# Reading the interface between a minibinder and ThiS

The binder covers a surface of ThiS made of β-strands and a glycine-rich C-terminal tail, where nonpolar side chains lie beside charged ones. This target, from Bacillota, is a sulfur carrier in thiamine biosynthesis. All structures and binding changes described here are computed, and none has been checked by experiment.

Target sequence: MELMVNGKKEVLLKEMSILAFLEWKGLNPKSVVIEYNENIAKSEEWESIQLKENDQLEVLRLVGGG

Starting binder sequence: SREARAAARRALLKAFLKEYRKENAGIDERLADPDTSPAERRALVSQLKENMSSLAKRMPAVTKVFPGLIPKMQDLLEASADGPGPLIFEFDQ

The two are predicted to dock like this:
Amino acid sequence: MELMVNGKKEVLLKEMSILAFLEWKGLNPKSVVIEYNENIAKSEEWESIQLKENDQLEVLRLVGGG
Amino acid sequence: SREARAAARRALLKAFLKEYRKENAGIDERLADPDTSPAERRALVSQLKENMSSLAKRMPAVTKVFPGLIPKMQDLLEASADGPGPLIFEFDQ
């Protein structure tokens, strides 16, 4: 399936949640802000939101600190 | 179009982050210094949060286009206040 992540096409081999996507990409869930289809997604919702064909995801990462 | 709107939204946030980083260059430099005490680090993080609120007031389109974004970014800064090094927001792939 294909979605847009930060304006670039991303091809996923299987359906996955936002949380699973972050883990697959090696991103720290505690240091990102996620906009899912033009809405800020709360971190408690990430496990339940399944990514779909042509979804738009914007990932803003805080680099540094802890 | 949906793609054009997404690109415009992203461009606005990138402009905000660019200005934010420019205004905080001295703070980022101080946070990178390993001699910065924990107390000074927490004060610098507080200043980062204040500067973000101030910039958001000067660029009000950001809060209109991204409702809830600024508080979330500030929460991330606060959660990272006790960790080492500078605190930089960027898009990731």
């Amino acid at each position: 399936m294909e979605l847009m992540v930060n304006g670039k096409k991303e091809v996923l081999l299987k359906e996955m949640s936002i949380l699973a996507f972050l883990e697959w990409k090696g991103l720290n869930p505690k240091s990102v802000v996620i906009e899912y289809n033009e809405n800020i997604a709360k971190s408690e919702e990430w496990e339940s939101i399944q990514l779909k064909e042509n979804d738009q995801l914007e990932v803003l990462r805080l680099v540094g600190g802890g | 179009s949906r793609e054009a709107r997404a690109a415009a939204r992203r461009a606005l946030l990138k402009a905000f982050l660019k200005e934010y980083r420019k205004e905080n260059a001295g703070i980022d430099e101080r946070l990178a210094d390993p001699d910065t005490s924990p107390a000074e680090r927490r004060a610098l993080v507080s200043q980062l949060k204040e500067n973000m609120s101030s910039l958001a007031k000067r660029m009000p389109a950001v809060t209109k286009v991204f409702p809830g974004l600024i508080p979330k970014m500030q929460d991330l800064l606060e959660a990272s206040a006790d960790g080492p090094g500078p605190l930089i927001f960027e898009f990731d792939q």

In the 93-residue starting binder, arginines on helix 1 pair with target Glu35, Glu38 and Glu58. Helix 4 covers target Val33, Ile40, Leu60 and Leu62, and a short strand forms backbone hydrogen bonds with target Arg61 and Val63.

Each candidate is made from the parent sequence, meaning the best design so far, and compared with it. Target residues are always marked as such, and all others belong to the binder.

## The helical body and the loop beside the target's tail

What does Ser53Ile, in helix 2, do to the design?

Prediction: The substitution is computed to be neutral. Neither the small polar serine nor the nonpolar isoleucine keeps in contact with the target, which probably explains the indifference. Elsewhere, Leu77 loses its packing against target Leu62 at no evident cost. The parent sequence stays.

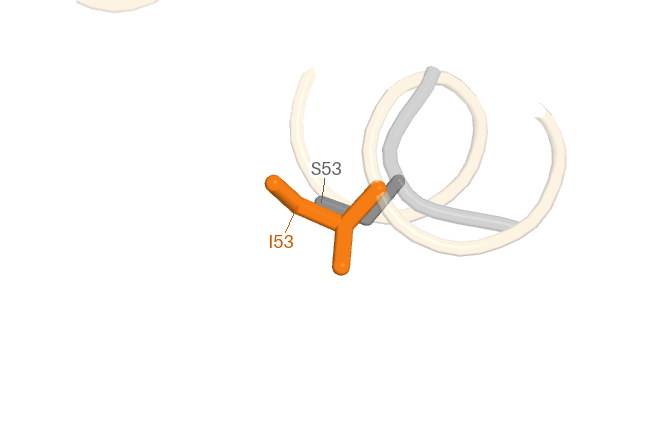
Ser53Ile, with no target residue near enough to draw; close-ups show the old side chain in gray, the new in orange and target residues in blue. Each close-up shows one of several predicted models, with close polar atoms joined by dashes; the discussion ignores those that don't recur across predictions.

How does Leu77Val, in helix 4, compare?

Prediction: This candidate is inferior by the score and is dropped. Leucine rests against target Leu62, whereas the shorter valine hardly reaches it. Leu87 also loses contact with target Gly64, although Leu17 gains target Leu60. Since the previous candidate lost the Leu77 contact harmlessly, reach may be only part of the reason, and valine's poorer fit to a helix may contribute.

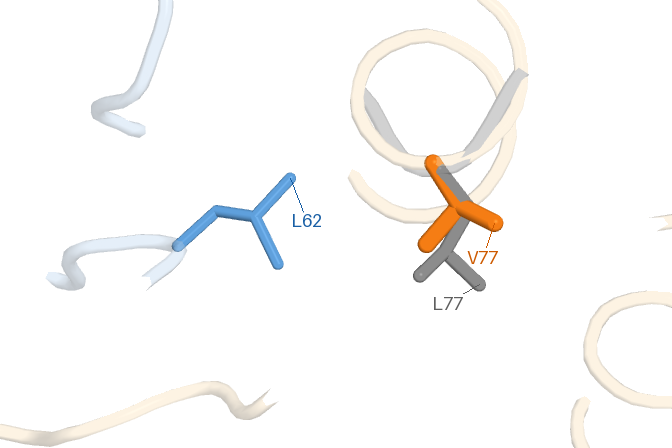
Leu77Val beside target Leu62.

What follows from Gly83Thr, in the loop after helix 4?

Prediction: The score is essentially unchanged, and glycine is retained. Threonine turns a glancing contact with target Gly65 and Gly66 into real packing. A glycine tail is likely to be mobile, so touching it may be worth little.

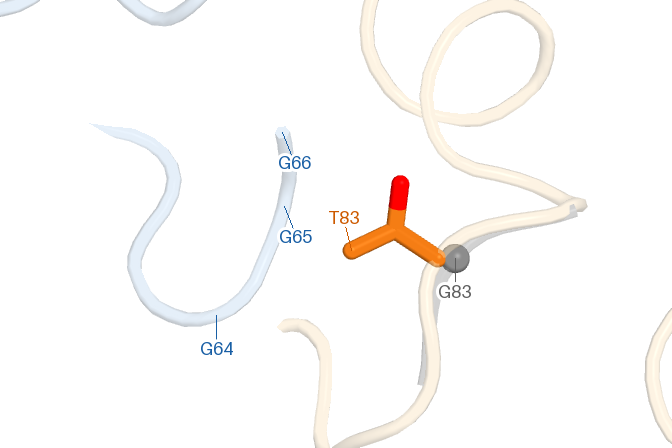
Gly83Thr with target Gly64, Gly65 and Gly66.

## The paired strand and its flanks

How does Asp92Ser, just beyond the binder's strand, fare?

Prediction: It is computed to be favorable and enters the parent sequence. Aspartate makes a salt bridge with target Arg61. Serine gives that up but hydrogen-bonds to target Asn6, nestles against target Leu27 and Val59, and pairs its backbone with that of target Val59. Glu90 also gains packing against target Arg61. An uncharged residue probably settles more easily by these nonpolar side chains, extending the strand pairing.

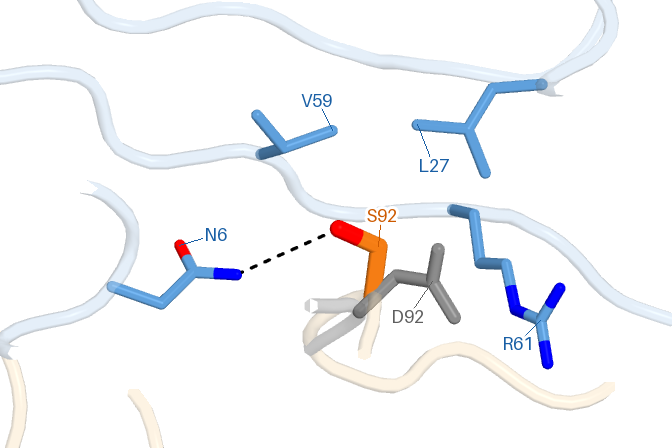
Asp92Ser among target Asn6, Leu27, Val59 and Arg61.

With Ser92 in place, what is the effect of Gly83Thr?

Prediction: The candidate scores about level with the parent sequence, which stands. Threonine again lies against target Gly65 and Gly66, but neighboring Pro84 loses its backbone hydrogen bonds to them and its packing with target Gly66. The gains and losses may cancel, or may all be minor.

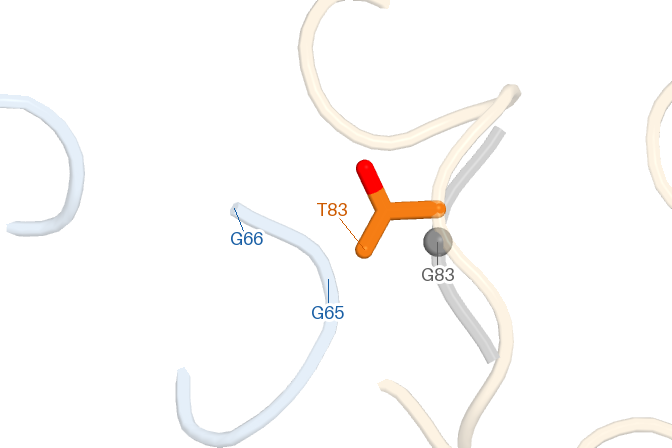
Gly83Thr next to target Gly65 and Gly66.

What happens when the strand receives Leu87Ile and Ile88Thr together?

Prediction: The pair is computed to be unfavorable and is not kept. Isoleucine at 87 holds leucine's contact with target Leu62 but not with target Gly64, while threonine at 88 preserves the backbone bond to target Val63. Leu77 slips from target Leu62, and Pro84 from target Gly66. Altered branching at 87 may loosen the local fit, but the substitutions cannot be judged separately.

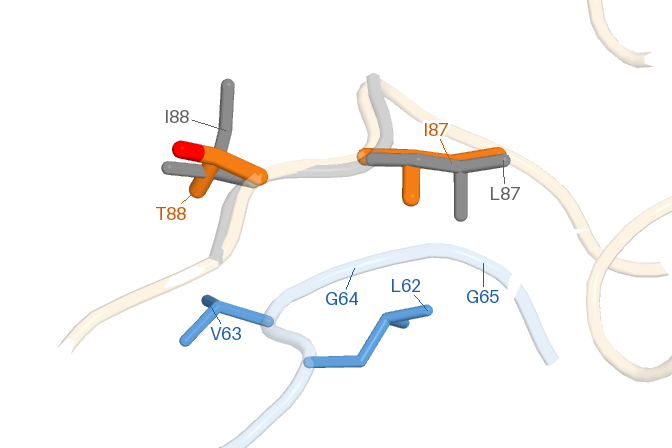
Leu87Ile and Ile88Thr along target Leu62, Val63, Gly64 and Gly65.

## The helices over the target's sheet

How do Asp28Asn in helix 1 and Lys72Val in helix 4 perform together?

Prediction: The candidate is superior by the score, and both substitutions are carried forward. Position 28 has no lasting target contact in either form. At 72, valine meets target Val33 as lysine does, but without bringing a charge to a nonpolar patch. Meanwhile, Leu13 and Leu17 replace Met73 and Phe89 against target Leu60. A better hydrophobic fit is plausible, though neither substitution can be credited alone.

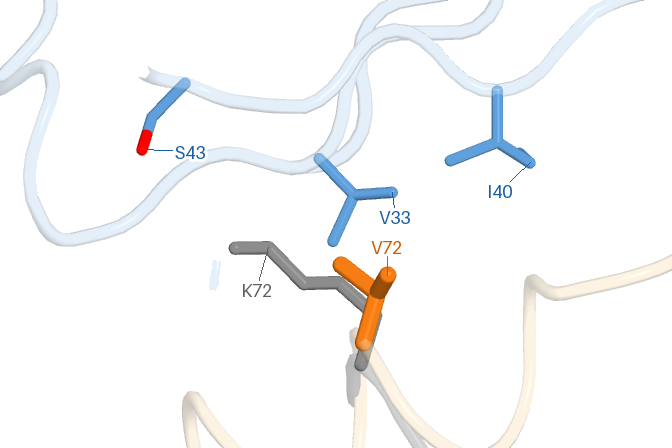
Lys72Val with target Val33, Ile40 and Ser43.

What comes of combining Arg10Thr in helix 1 with Val72Ile in helix 4?

Prediction: The combination is computed to be strongly unfavorable and is discarded. Threonine still touches target Asn6, reaches target Gly7 and hydrogen-bonds to target Gly7 and Glu58, but arginine's salt bridge to that glutamate is gone. Isoleucine stays against target Val33. Elsewhere, Glu3 gains a salt bridge to target Lys9, while Arg2, Arg5 and Leu76 lose some packing. The missing charge pair may be costly, as may the extra bulk at 72.

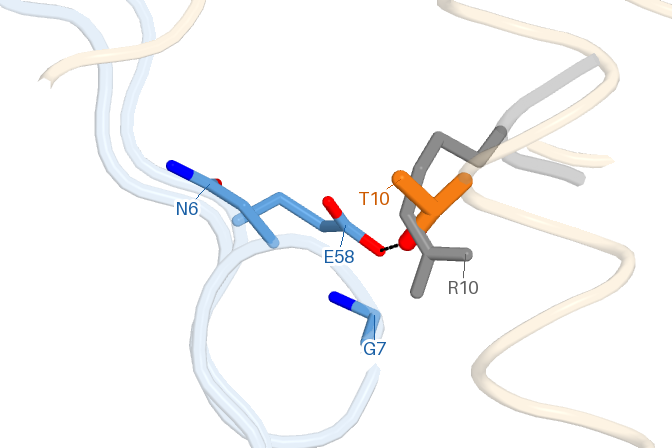
Arg10Thr near target Asn6, Gly7 and Glu58.

Where do Arg10Gln and Ser92His leave the design?

Prediction: They leave it inferior by the score, so neither is adopted. Glutamine hydrogen-bonds to target Glu58 and the backbone of target Asn6, but cannot form a salt bridge. Histidine keeps the backbone bonds at 92 and adds contact with target Arg61, while losing serine's side-chain bond to target Asn6. Both candidates lacking Arg10 fall behind, suggesting that its charge matters, although each carries another substitution.

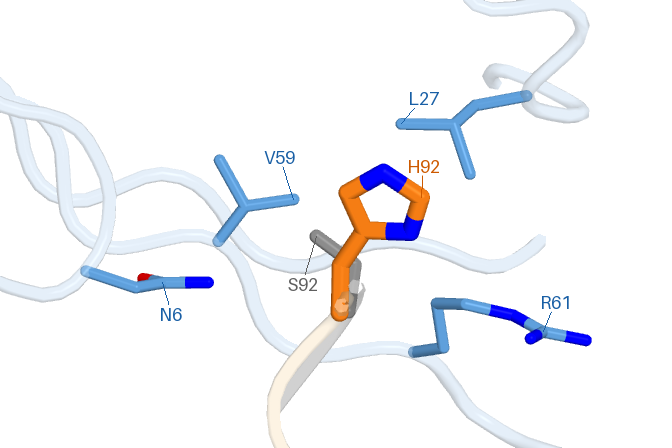
Ser92His among target Asn6, Leu27, Val59 and Arg61.

How does the design respond to Leu17Gln, in helix 1?

Prediction: By the score it is far inferior, and leucine stays. Leu17 presses against target Leu60, which glutamine only grazes. Leu13 loses that partner too, Glu90 loses its salt bridge to target Arg61, and Ser92 loses a hydrogen bond to target Asn6. New contacts from Arg9, Arg10 and Phe89 do not compensate. A polar amide probably disrupts this hydrophobic cluster and shifts how the binder sits.

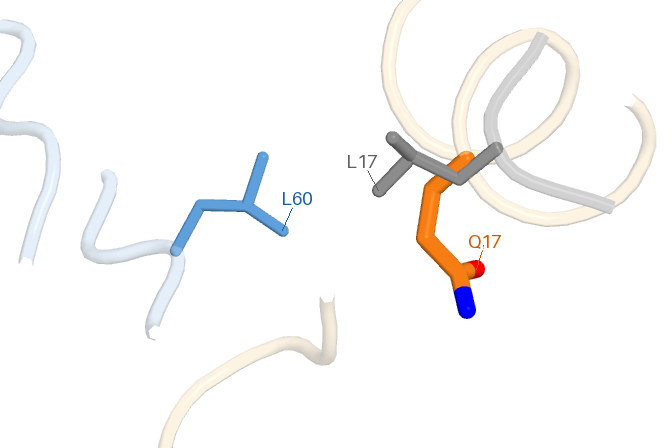
Leu17Gln beside target Leu60.

## The loops and neighboring helices

What does Gly83Thr do now that the parent sequence also carries Asn28 and Val72?

Prediction: Its computed effect is negligible, and it is left out. Glycine and threonine alike merely brush target Gly65, so the added side chain seems to have little to engage.

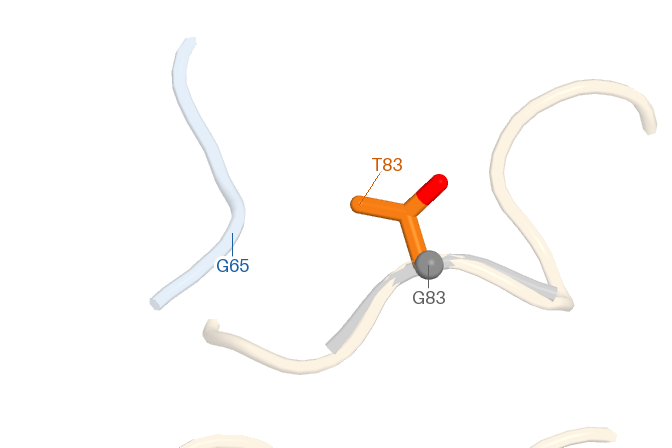
Gly83Thr near target Gly65.

What results from Ser80Gly, in helix 4, together with Ser92Val?

Prediction: The score barely moves, and the parent sequence is kept. Ser80 lightly touches target Leu62 and Gly65, and glycine skims only the latter. Valine at 92 retains the backbone bonds and packing, exchanging serine's side-chain bond to target Asn6 for contact with target Arg61. Leu77 loses target Leu62. The preserved strand pairing may explain the tolerance.

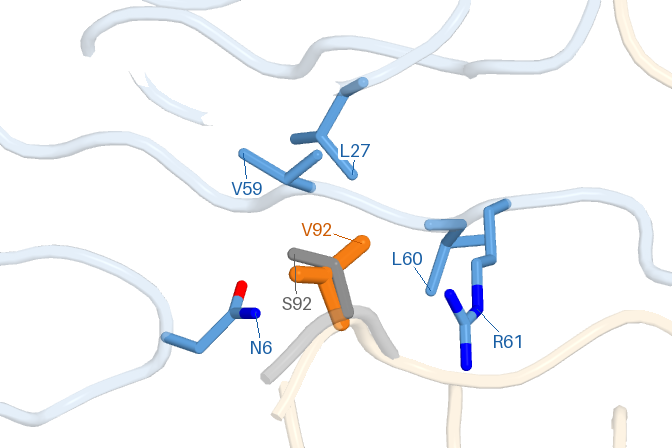
Ser92Val with target Asn6, Leu27, Val59, Leu60 and Arg61.

How do Met52Leu in helix 2 and Pro84Arg in the loop before the strand compare with the parent sequence?

Prediction: Together they are computed to be neutral and are not retained. Neither residue at 52 steadily engages the target. Arginine at 84 loses proline's backbone bond with target Gly65 and scarcely meets target Gly64, again suggesting that the tail's tip contributes little.

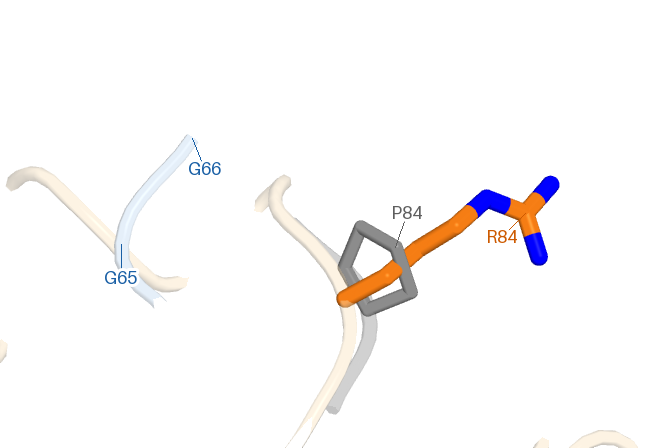
Pro84Arg beside target Gly65 and Gly66.

What is the effect of Leu13Phe in helix 1 with Pro86Ile just before the strand?

Prediction: This candidate is computed to be unfavorable and is set aside. Either residue at 86 has only faint contact with target Val63, Gly64 and Gly65. Phenylalanine, like leucine, touches target Leu60, but Leu17 and Phe91 give way there to Met73 and Phe89. Arg2 gains a hydrogen bond to target Asn37. The ring may crowd the cluster, though this pair alone cannot establish that.

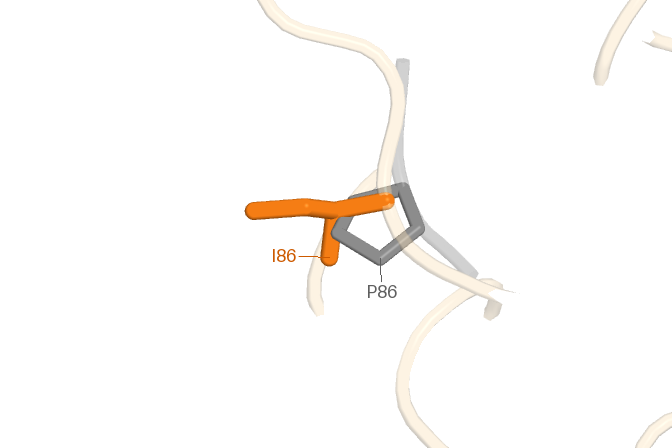
Pro86Ile, with no target residue close enough to show.

How does Ser92Val fare alone?

Prediction: It is about equal by the score, so serine remains. Valine maintains the backbone bonds to target Asn6 and Val59 and lies against target Leu27, Val59 and Arg61. Serine's hydroxyl thus appears dispensable, and its advantage over aspartate more likely comes from backbone pairing that valine also permits.

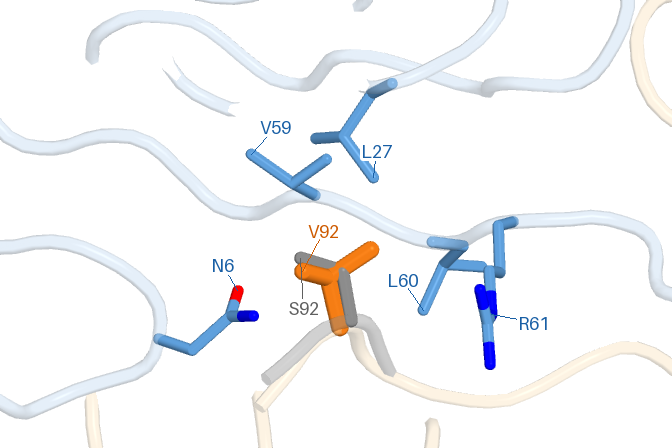
Ser92Val amid target Asn6, Leu27, Val59, Leu60 and Arg61.

What does the charge reversal Asp35Lys do in the loop after helix 1?

Prediction: It makes no appreciable computed difference and is not carried forward. Neither side chain has a stable target contact, so the charge here probably matters little to the interface.

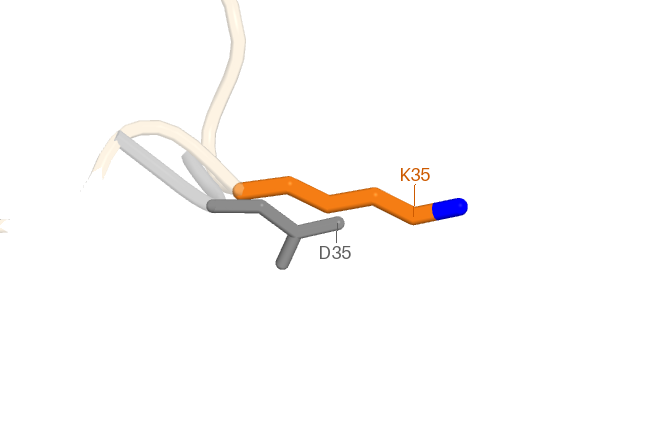
Asp35Lys, with no target residue within drawing range.

What happens with Leu13Phe by itself?

Prediction: The candidate is inferior by the score, and leucine is kept. Phenylalanine still meets target Leu60, but Leu17 again loses that contact as Met73 and Phe89 gain it. Leu13Phe is therefore enough to set the design back without Pro86Ile, plausibly because the larger ring displaces Leu17.

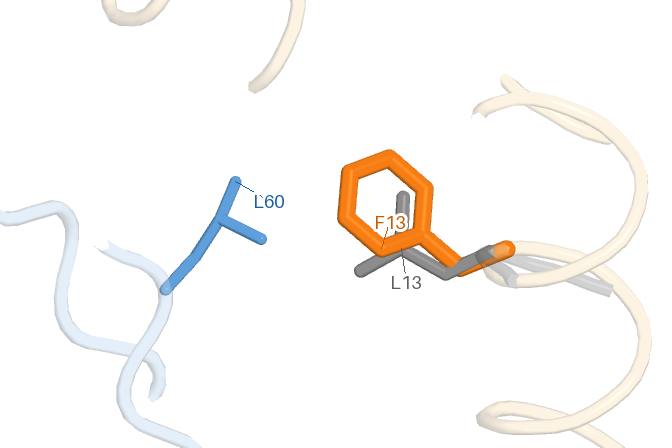
Leu13Phe against target Leu60.

## The whole interface

The best design carries Asp28Asn, Lys72Val and Asp92Ser. It is far superior to the start by the score, and its interface is predicted with confidence.

Final binder sequence: SREARAAARRALLKAFLKEYRKENAGINERLADPDTSPAERRALVSQLKENMSSLAKRMPAVTKVFPGLIPVMQDLLEASADGPGPLIFEFSQ

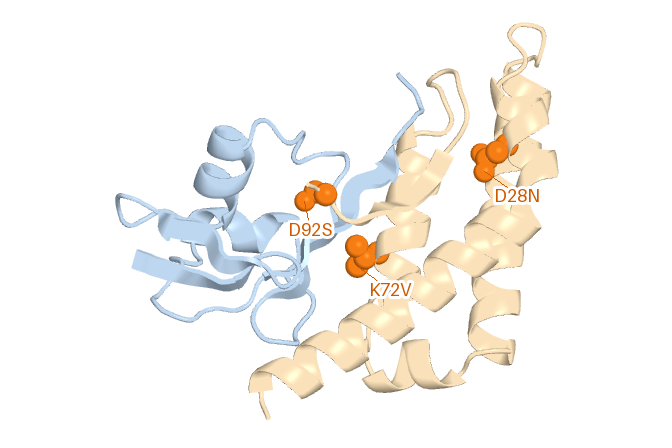
The final complex, with the target pale blue, the binder pale orange and side chains that differ from the start as orange spheres.

The predictions favor a binder strand that pairs with target Val59, Arg61 and Val63 through positions 92, 90 and 88. A small uncharged residue at 92, serine or valine, suits this arrangement better than aspartate. Leu87 and Ile88 are preferred to the isoleucine and threonine tried in their place.

Over the sheet, the predictions favor aliphatic side chains: leucines at 13 and 17 against target Leu60, Leu76 and Leu77 around target Leu62, and valine at 72 against target Val33, although valine's gain is seen only alongside Asn28. The acidic patch of target Glu35, Glu38 and Glu58 is matched by Arg5, Arg9 and Arg10, with paired substitutions suggesting that position 10 should stay positive.

Substitutions away from the interface or beside the tip of the target's tail offer little predicted gain. The changes to avoid are polar glutamine at 17, bulky phenylalanine at 13, shorter valine at 77 and, probably, trading the Arg10 salt bridge for neutral hydrogen bonds.